Student: What makes this site hard? The target is a STAS-like domain-containing protein from Alphaproteobacteria, and the patch of interest mixes greasy side chains with acids, bases and exposed backbone. A nanobody has to bury the first without stranding the others.

Target sequence: MDIPIGSAVSDTEINIARDFSRYPSGRVVLDGPNSGERFRDQFLIPALNSSERIVIVLDGVRGYPSSFTEEAFGGLVRAGFDKEDLLRRIRISFASEAYCGYKDDILDAIKQASPP
Starting nanobody: QVQLVESGGGSVQAGGSLRLSCAASGSIGRFRQIGWFRQAPGKEREGVAALLVKLGITYYADSVKGRFTVSLDNAKNTVYLQMNSLKPEDTALYYCAAAARVGGRFLSVSTYDYWGQGTQVTVSA

Tutor: That is the problem: each binder side chain must match its own small neighbourhood. Bear in mind that every structure and every binding verdict here is inferred by computation; nothing was measured. In the starting model, CDR2 lies along target R40, D41, I45, A79 and P116. CDR3 reaches target D82, G80, F81, N49 and S50, while R32 in CDR1 meets G80 and P116. Numbers run sequentially along each chain. The starting design is our first reference.

Student: Take K54->V, in CDR2. The lysine lies against target A79 and P116. What happens?

Tutor: Predicted binding is improved, so V54 enters the reference. Valine keeps both contacts, although F106 loses its touch on target F81. A likely reason is that a nonpolar side chain suits alanine and proline better than a charged one with no partner.

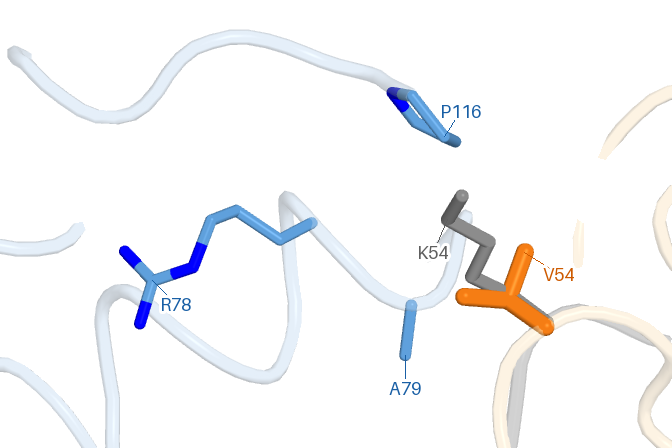
K54->V, with the old side chain gray, the new one orange and target residues R78, A79 and P116 blue. Throughout, dashed lines are the polar contacts of just the one model drawn; a bond that most other predictions lack is treated as absent in the text.

Student: Next, a triple variant: V54->Y, R101->V and F106->H. V54 touches target A79 and P116, R101 in CDR3 forms a salt bridge with target D82, and F106, also in CDR3, covers target I45 and N49 and has a backbone H-bond to N49.

Tutor: Predicted binding is greatly reduced, and the reference stands. The model no longer settles on a trustworthy placement, so there are no new contacts to read. Losing the positive charge opposite D82 may contribute, but three mutations came together and none can be singled out.

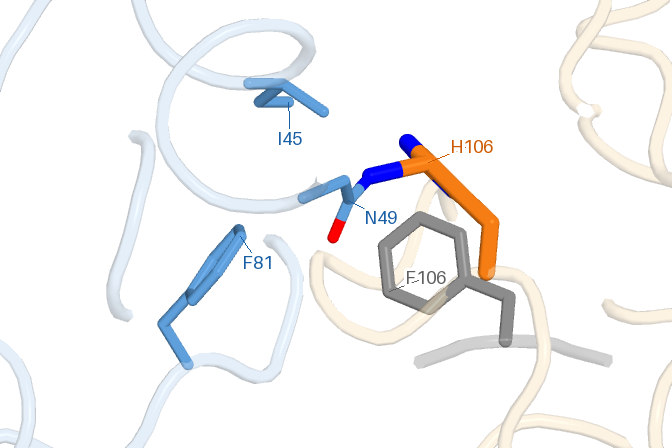
F106->H beside target I45, N49 and F81.

Student: What about V54->R, R101->K and V102->I together? V102, in CDR3, pairs backbone to backbone with target G80 and touches G80 and F81. The other two have the roles you just heard.

Tutor: The modelled interface deteriorates, plainly but not drastically, and the reference stays. Yet R54 still covers A79 and P116, and its side chain adds an H-bond to the backbone of target R78. K101 keeps the salt bridge with D82, and I102 gains a backbone pairing with D82. L55 does lose target R40, but overall these contacts don't explain the decline.

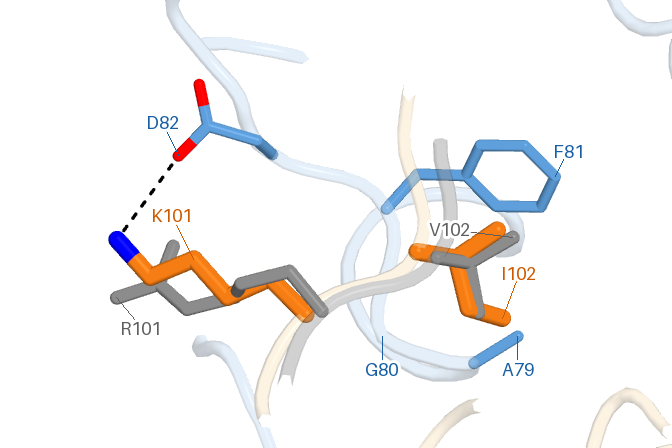
V102->I and R101->K near target A79, G80, F81 and D82.

Student: Now L55->F, R101->K and G104->E. L55, in CDR2, rests on target R40 and A79; R101 has its salt bridge with D82; G104, in CDR3, only grazes target L48, N49 and R89.

Tutor: Predicted binding falls sharply, and the reference is kept. F55 reaches R78 as well as R40 and A79, and K101 still pairs with D82. E104, however, sits close to target E52. Repulsion between two negative charges is a plausible cause, though the variant doesn't isolate it.

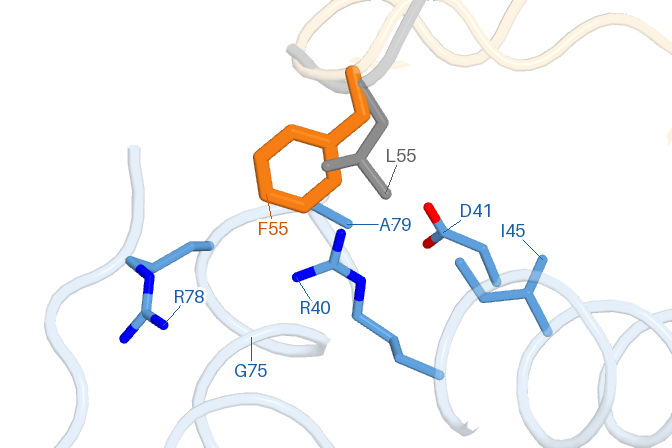
L55->F beside target R40, D41, I45, G75, R78 and A79.

Student: Try V102->I with G103->R. V102 has its backbone pairing with G80 and its contact with F81, while G103, next to it in CDR3, has no steady contact with the target.

Tutor: The modelled interface improves, and both mutations are carried forward. I102 now pairs through its backbone with D82 as well as G80. R103 lies against target D82 and D85, and the backbone of G104 gains H-bonds to D85 and R89. Placing a positive side chain near two acids probably helps, but the pair was tested together.

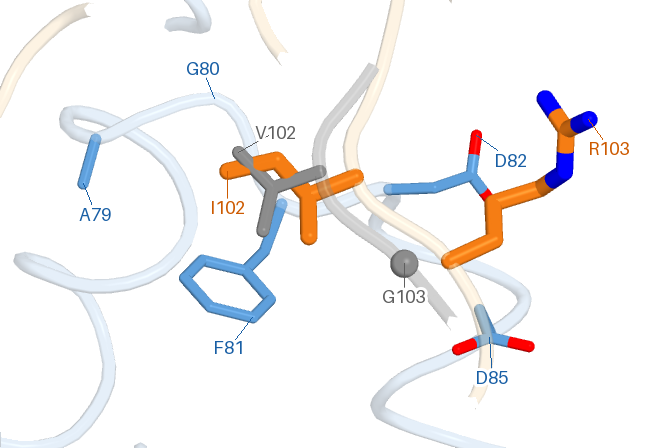
V102->I and G103->R near target A79, G80, F81, D82 and D85.

Student: Then L55->Y by itself. The leucine touches target R40 and A79.

Tutor: Predicted binding is reduced, so L55 stays. That is surprising on paper: Y55 makes H-bonds to R40 and to the backbone of target G75, and touches I45 too. R103 loses its contact with D82, which may be part of the cost, but the contacts don't settle the matter.

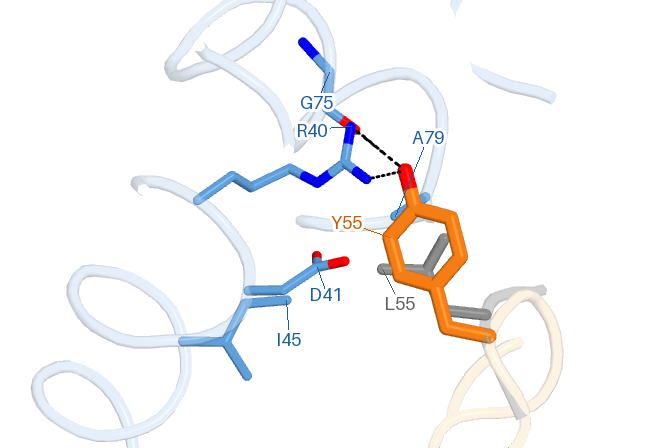
L55->Y beside target R40, D41, I45, G75 and A79.

Student: And I57->L, also in CDR2? The isoleucine has only slight contact with target D41 and I45.

Tutor: This single change makes the modelled interface deteriorate, and the reference is retained. L57 touches D41 and I45 more firmly, but Y59 loses target N49. Perhaps leucine's different shape disturbs its surroundings; its own contacts don't show a fault.

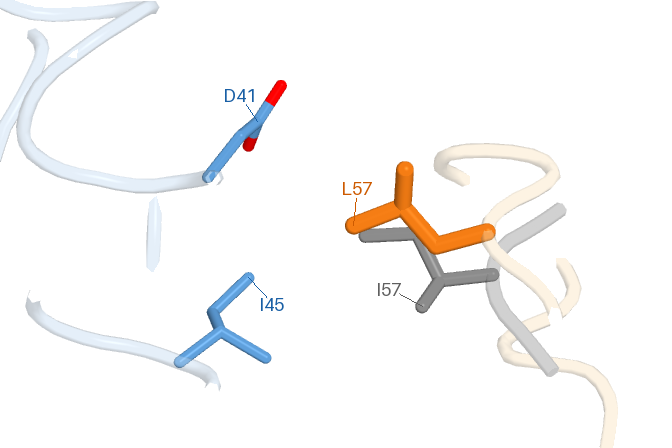
I57->L beside target D41 and I45.

Student: I102->F, alone: the isoleucine pairs through its backbone with G80 and D82 and covers G80 and F81. Does an aromatic ring do as well?

Tutor: Predicted binding drops a long way, and I102 remains. F102 keeps all those contacts; the only listed loss is V54's touch on P116. The ring's greater bulk is the likeliest culprit, though the contact list barely registers it.

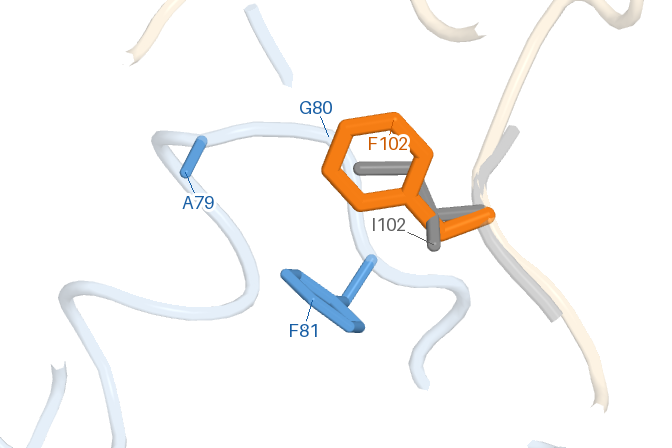
I102->F near target A79, G80 and F81.

Student: Consider V54->T, R101->L and F106->I. V54 covers A79 and P116, R101 lies against D82, and F106 touches I45, N49 and F81, with its backbone H-bond to N49.

Tutor: The modelled interface deteriorates badly; the reference holds. T54 makes an H-bond to the backbone of A79 but loses P116. L101 still touches D82 without a charge to offer it. I106 keeps N49 and gives up I45 and F81. Less greasy coverage probably matters, but blame can't be divided among the three.

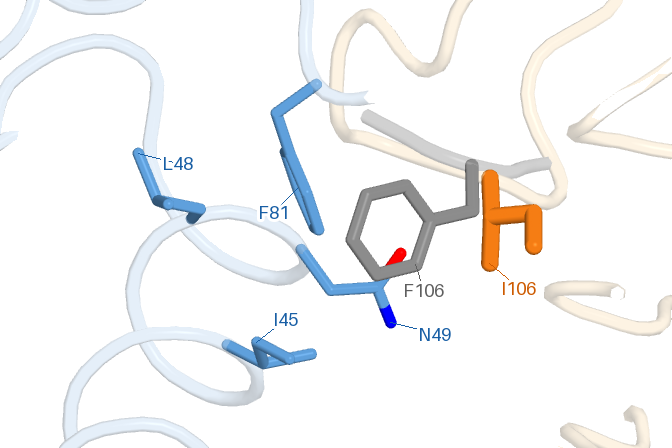
F106->I beside target I45, L48, N49 and F81.

Student: How about L52->A with F106->R? L52, in CDR2, rests on target F81, and F106 covers I45, N49 and F81.

Tutor: Another large reduction in predicted binding, and no change of reference. A52 has no steady contact. R106 gains an H-bond to N49 and keeps a backbone pairing there, but leaves I45 and F81. Polar contact with N49 apparently doesn't repay the lost nonpolar contact, whichever mutation costs more.

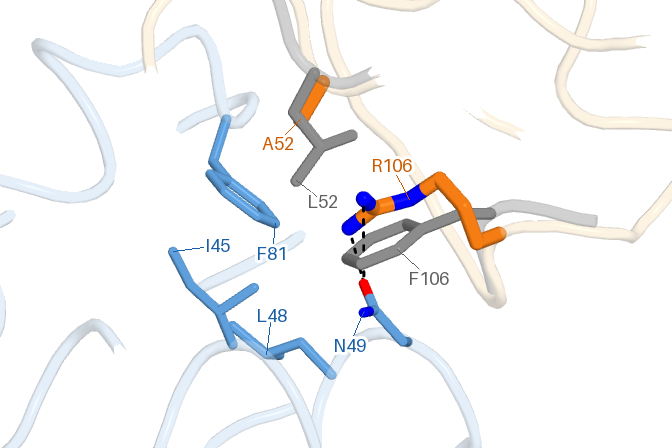
F106->R and L52->A near target I45, L48, N49 and F81.

Student: A100->D and I102->V? A100, in CDR3, has no steady target contact; I102 has its backbone pairings and its hold on F81.

Tutor: Predicted binding is essentially unchanged, so the reference stays. D100 still touches nothing steadily, and V102 reproduces every contact of I102. R103 loses its touch on D82. Valine and isoleucine are similar in character, which probably explains the small effect.

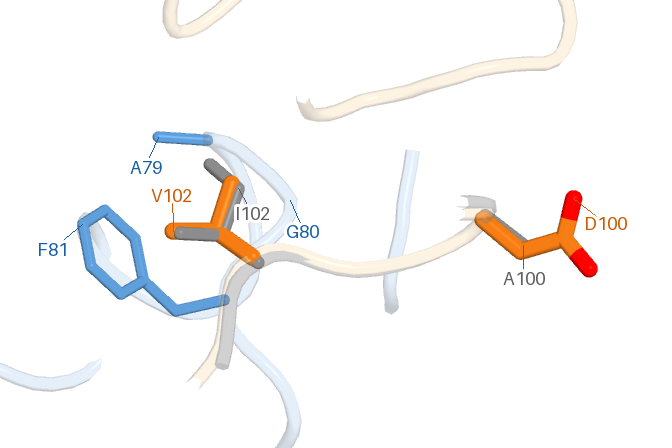
I102->V and A100->D near target A79, G80 and F81.

Student: Combine I57->L, I102->V and F106->D. I57 grazes D41 and I45, I102 pairs with G80 and D82, and F106 covers I45, N49 and F81.

Tutor: Predicted binding collapses, and the reference survives. The model gives no dependable placement, so contacts can't be compared. A negative charge in place of a ring beside I45 and F81 is a reasonable suspect, but not an isolated one.

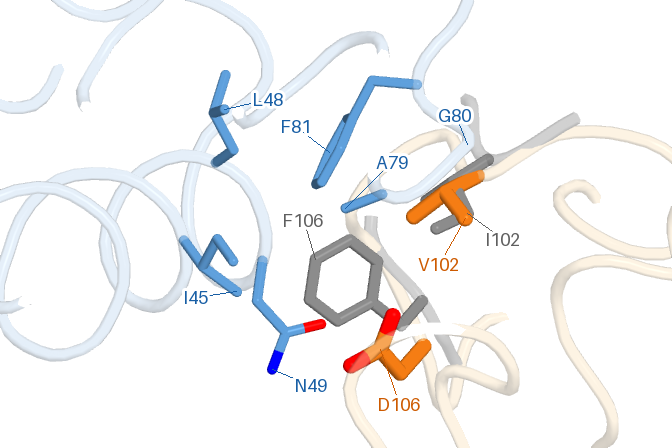
I102->V and F106->D near target I45, L48, N49, A79, G80 and F81.

Student: L52->Y and G104->Y, then. L52 touches F81, and the backbone of G104 makes H-bonds to D85 and R89.

Tutor: The modelled interface deteriorates severely, again without a reliable placement, and the reference remains. Two bulky rings replace smaller residues, so crowding is a fair guess, but the variant can't say which ring is responsible.

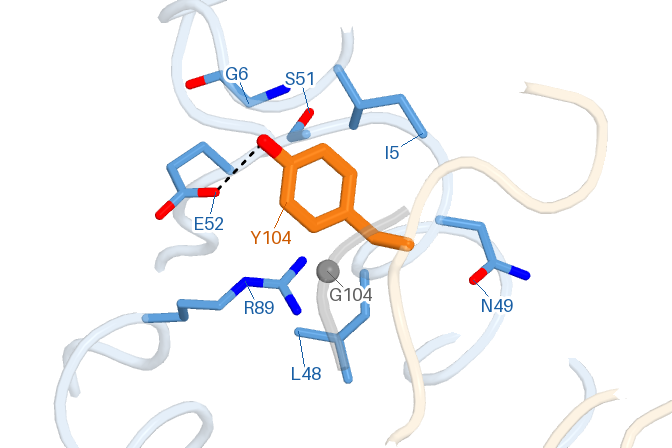
G104->Y beside target I5, G6, L48, N49, S51, E52 and R89.

Student: Next, Q33->L in CDR1, Y59->F in CDR2 and S108->R in CDR3. Y59 touches I45 and N49; the other two have no steady contact.

Tutor: The modelled interface improves, and all three mutations join the reference. F59 adds target P46 to I45 and N49, and R108 forms a salt bridge with E52. L33 still touches nothing steadily. R103 also gains a salt bridge with D82. The opposite charges at R108 and E52 likely help, though the three can't be separated.

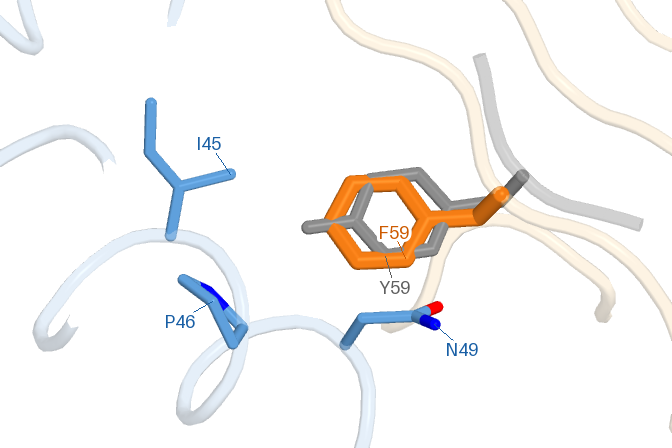
Y59->F beside target I45, P46 and N49.

Student: I57->V alone? The isoleucine now rests on D41.

Tutor: Predicted binding is level with the reference, which therefore keeps I57. V57 has no steady contact, while V54 regains P116. The touch on D41 seems dispensable.

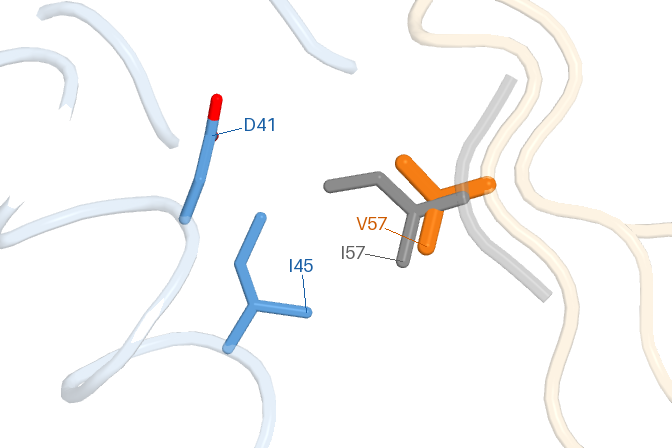
I57->V beside target D41 and I45.

Student: And L52->I, V54->R and I102->V? L52 covers I45 and F81, V54 touches A79, and I102 pairs with G80 and D82.

Tutor: No real difference in predicted binding, so nothing is carried forward. I52 and V102 keep their predecessors' contacts. R54 regains P116 and makes an H-bond to the backbone of R78, while R32 loses its H-bond to the backbone of P116. Gains and losses may simply offset.

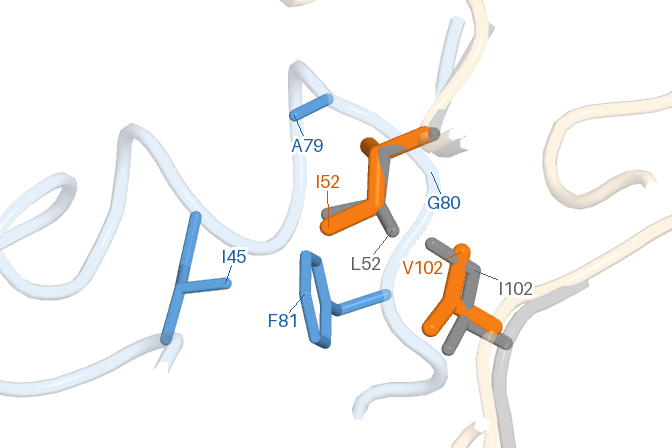
I102->V and L52->I near target I45, A79, G80 and F81.

Student: So which design stands at the end?

Tutor: The reference carrying Q33->L, K54->V, Y59->F, V102->I, G103->R and S108->R. Its predicted binding is far better than the starting design's, and its modelled placement is confident.

Final nanobody: QVQLVESGGGSVQAGGSLRLSCAASGSIGRFRLIGWFRQAPGKEREGVAALLVVLGITFYADSVKGRFTVSLDNAKNTVYLQMNSLKPEDTALYYCAAAARIRGRFLRVSTYDYWGQGTQVTVSA

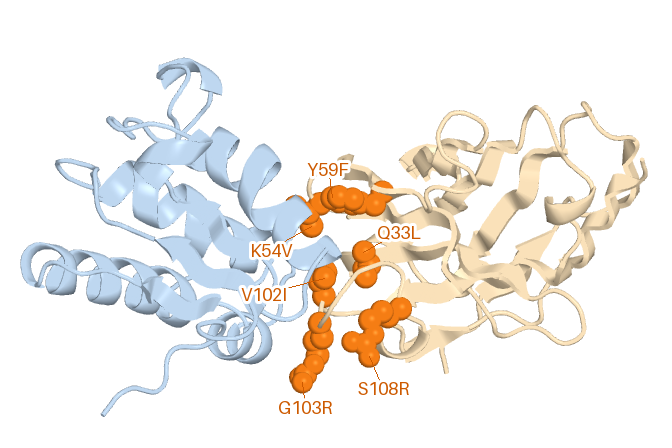
The whole final complex, target pale blue and binder pale orange, with side chains that differ from the start as orange spheres.

Student: What does this target want from a binder?

Tutor: The predictions favor a greasy centre edged with positive charge. At 52, leucine or isoleucine covers I45 and F81; alanine and tyrosine appear only in poor combinations. At 54, valine beats lysine directly, while arginine gives mixed results in combinations. Keep leucine at 55, since tyrosine alone is worse. At 57, isoleucine or valine serves, but leucine doesn't. At 102, isoleucine and valine look interchangeable, and phenylalanine is costly.

Phenylalanine at 106 covers I45 and F81; histidine, isoleucine, arginine and aspartate all came in much weaker variants, though never alone. Arginines at 101, 103 and 108 face D82, D85 and E52, where positive charge makes sense, although none was tested singly. Keep glycine at 104: glutamate and tyrosine both accompanied steep declines. Above all, avoid negative charge near E52, extra bulk at 102, and the assumption that more contacts mean better predicted binding.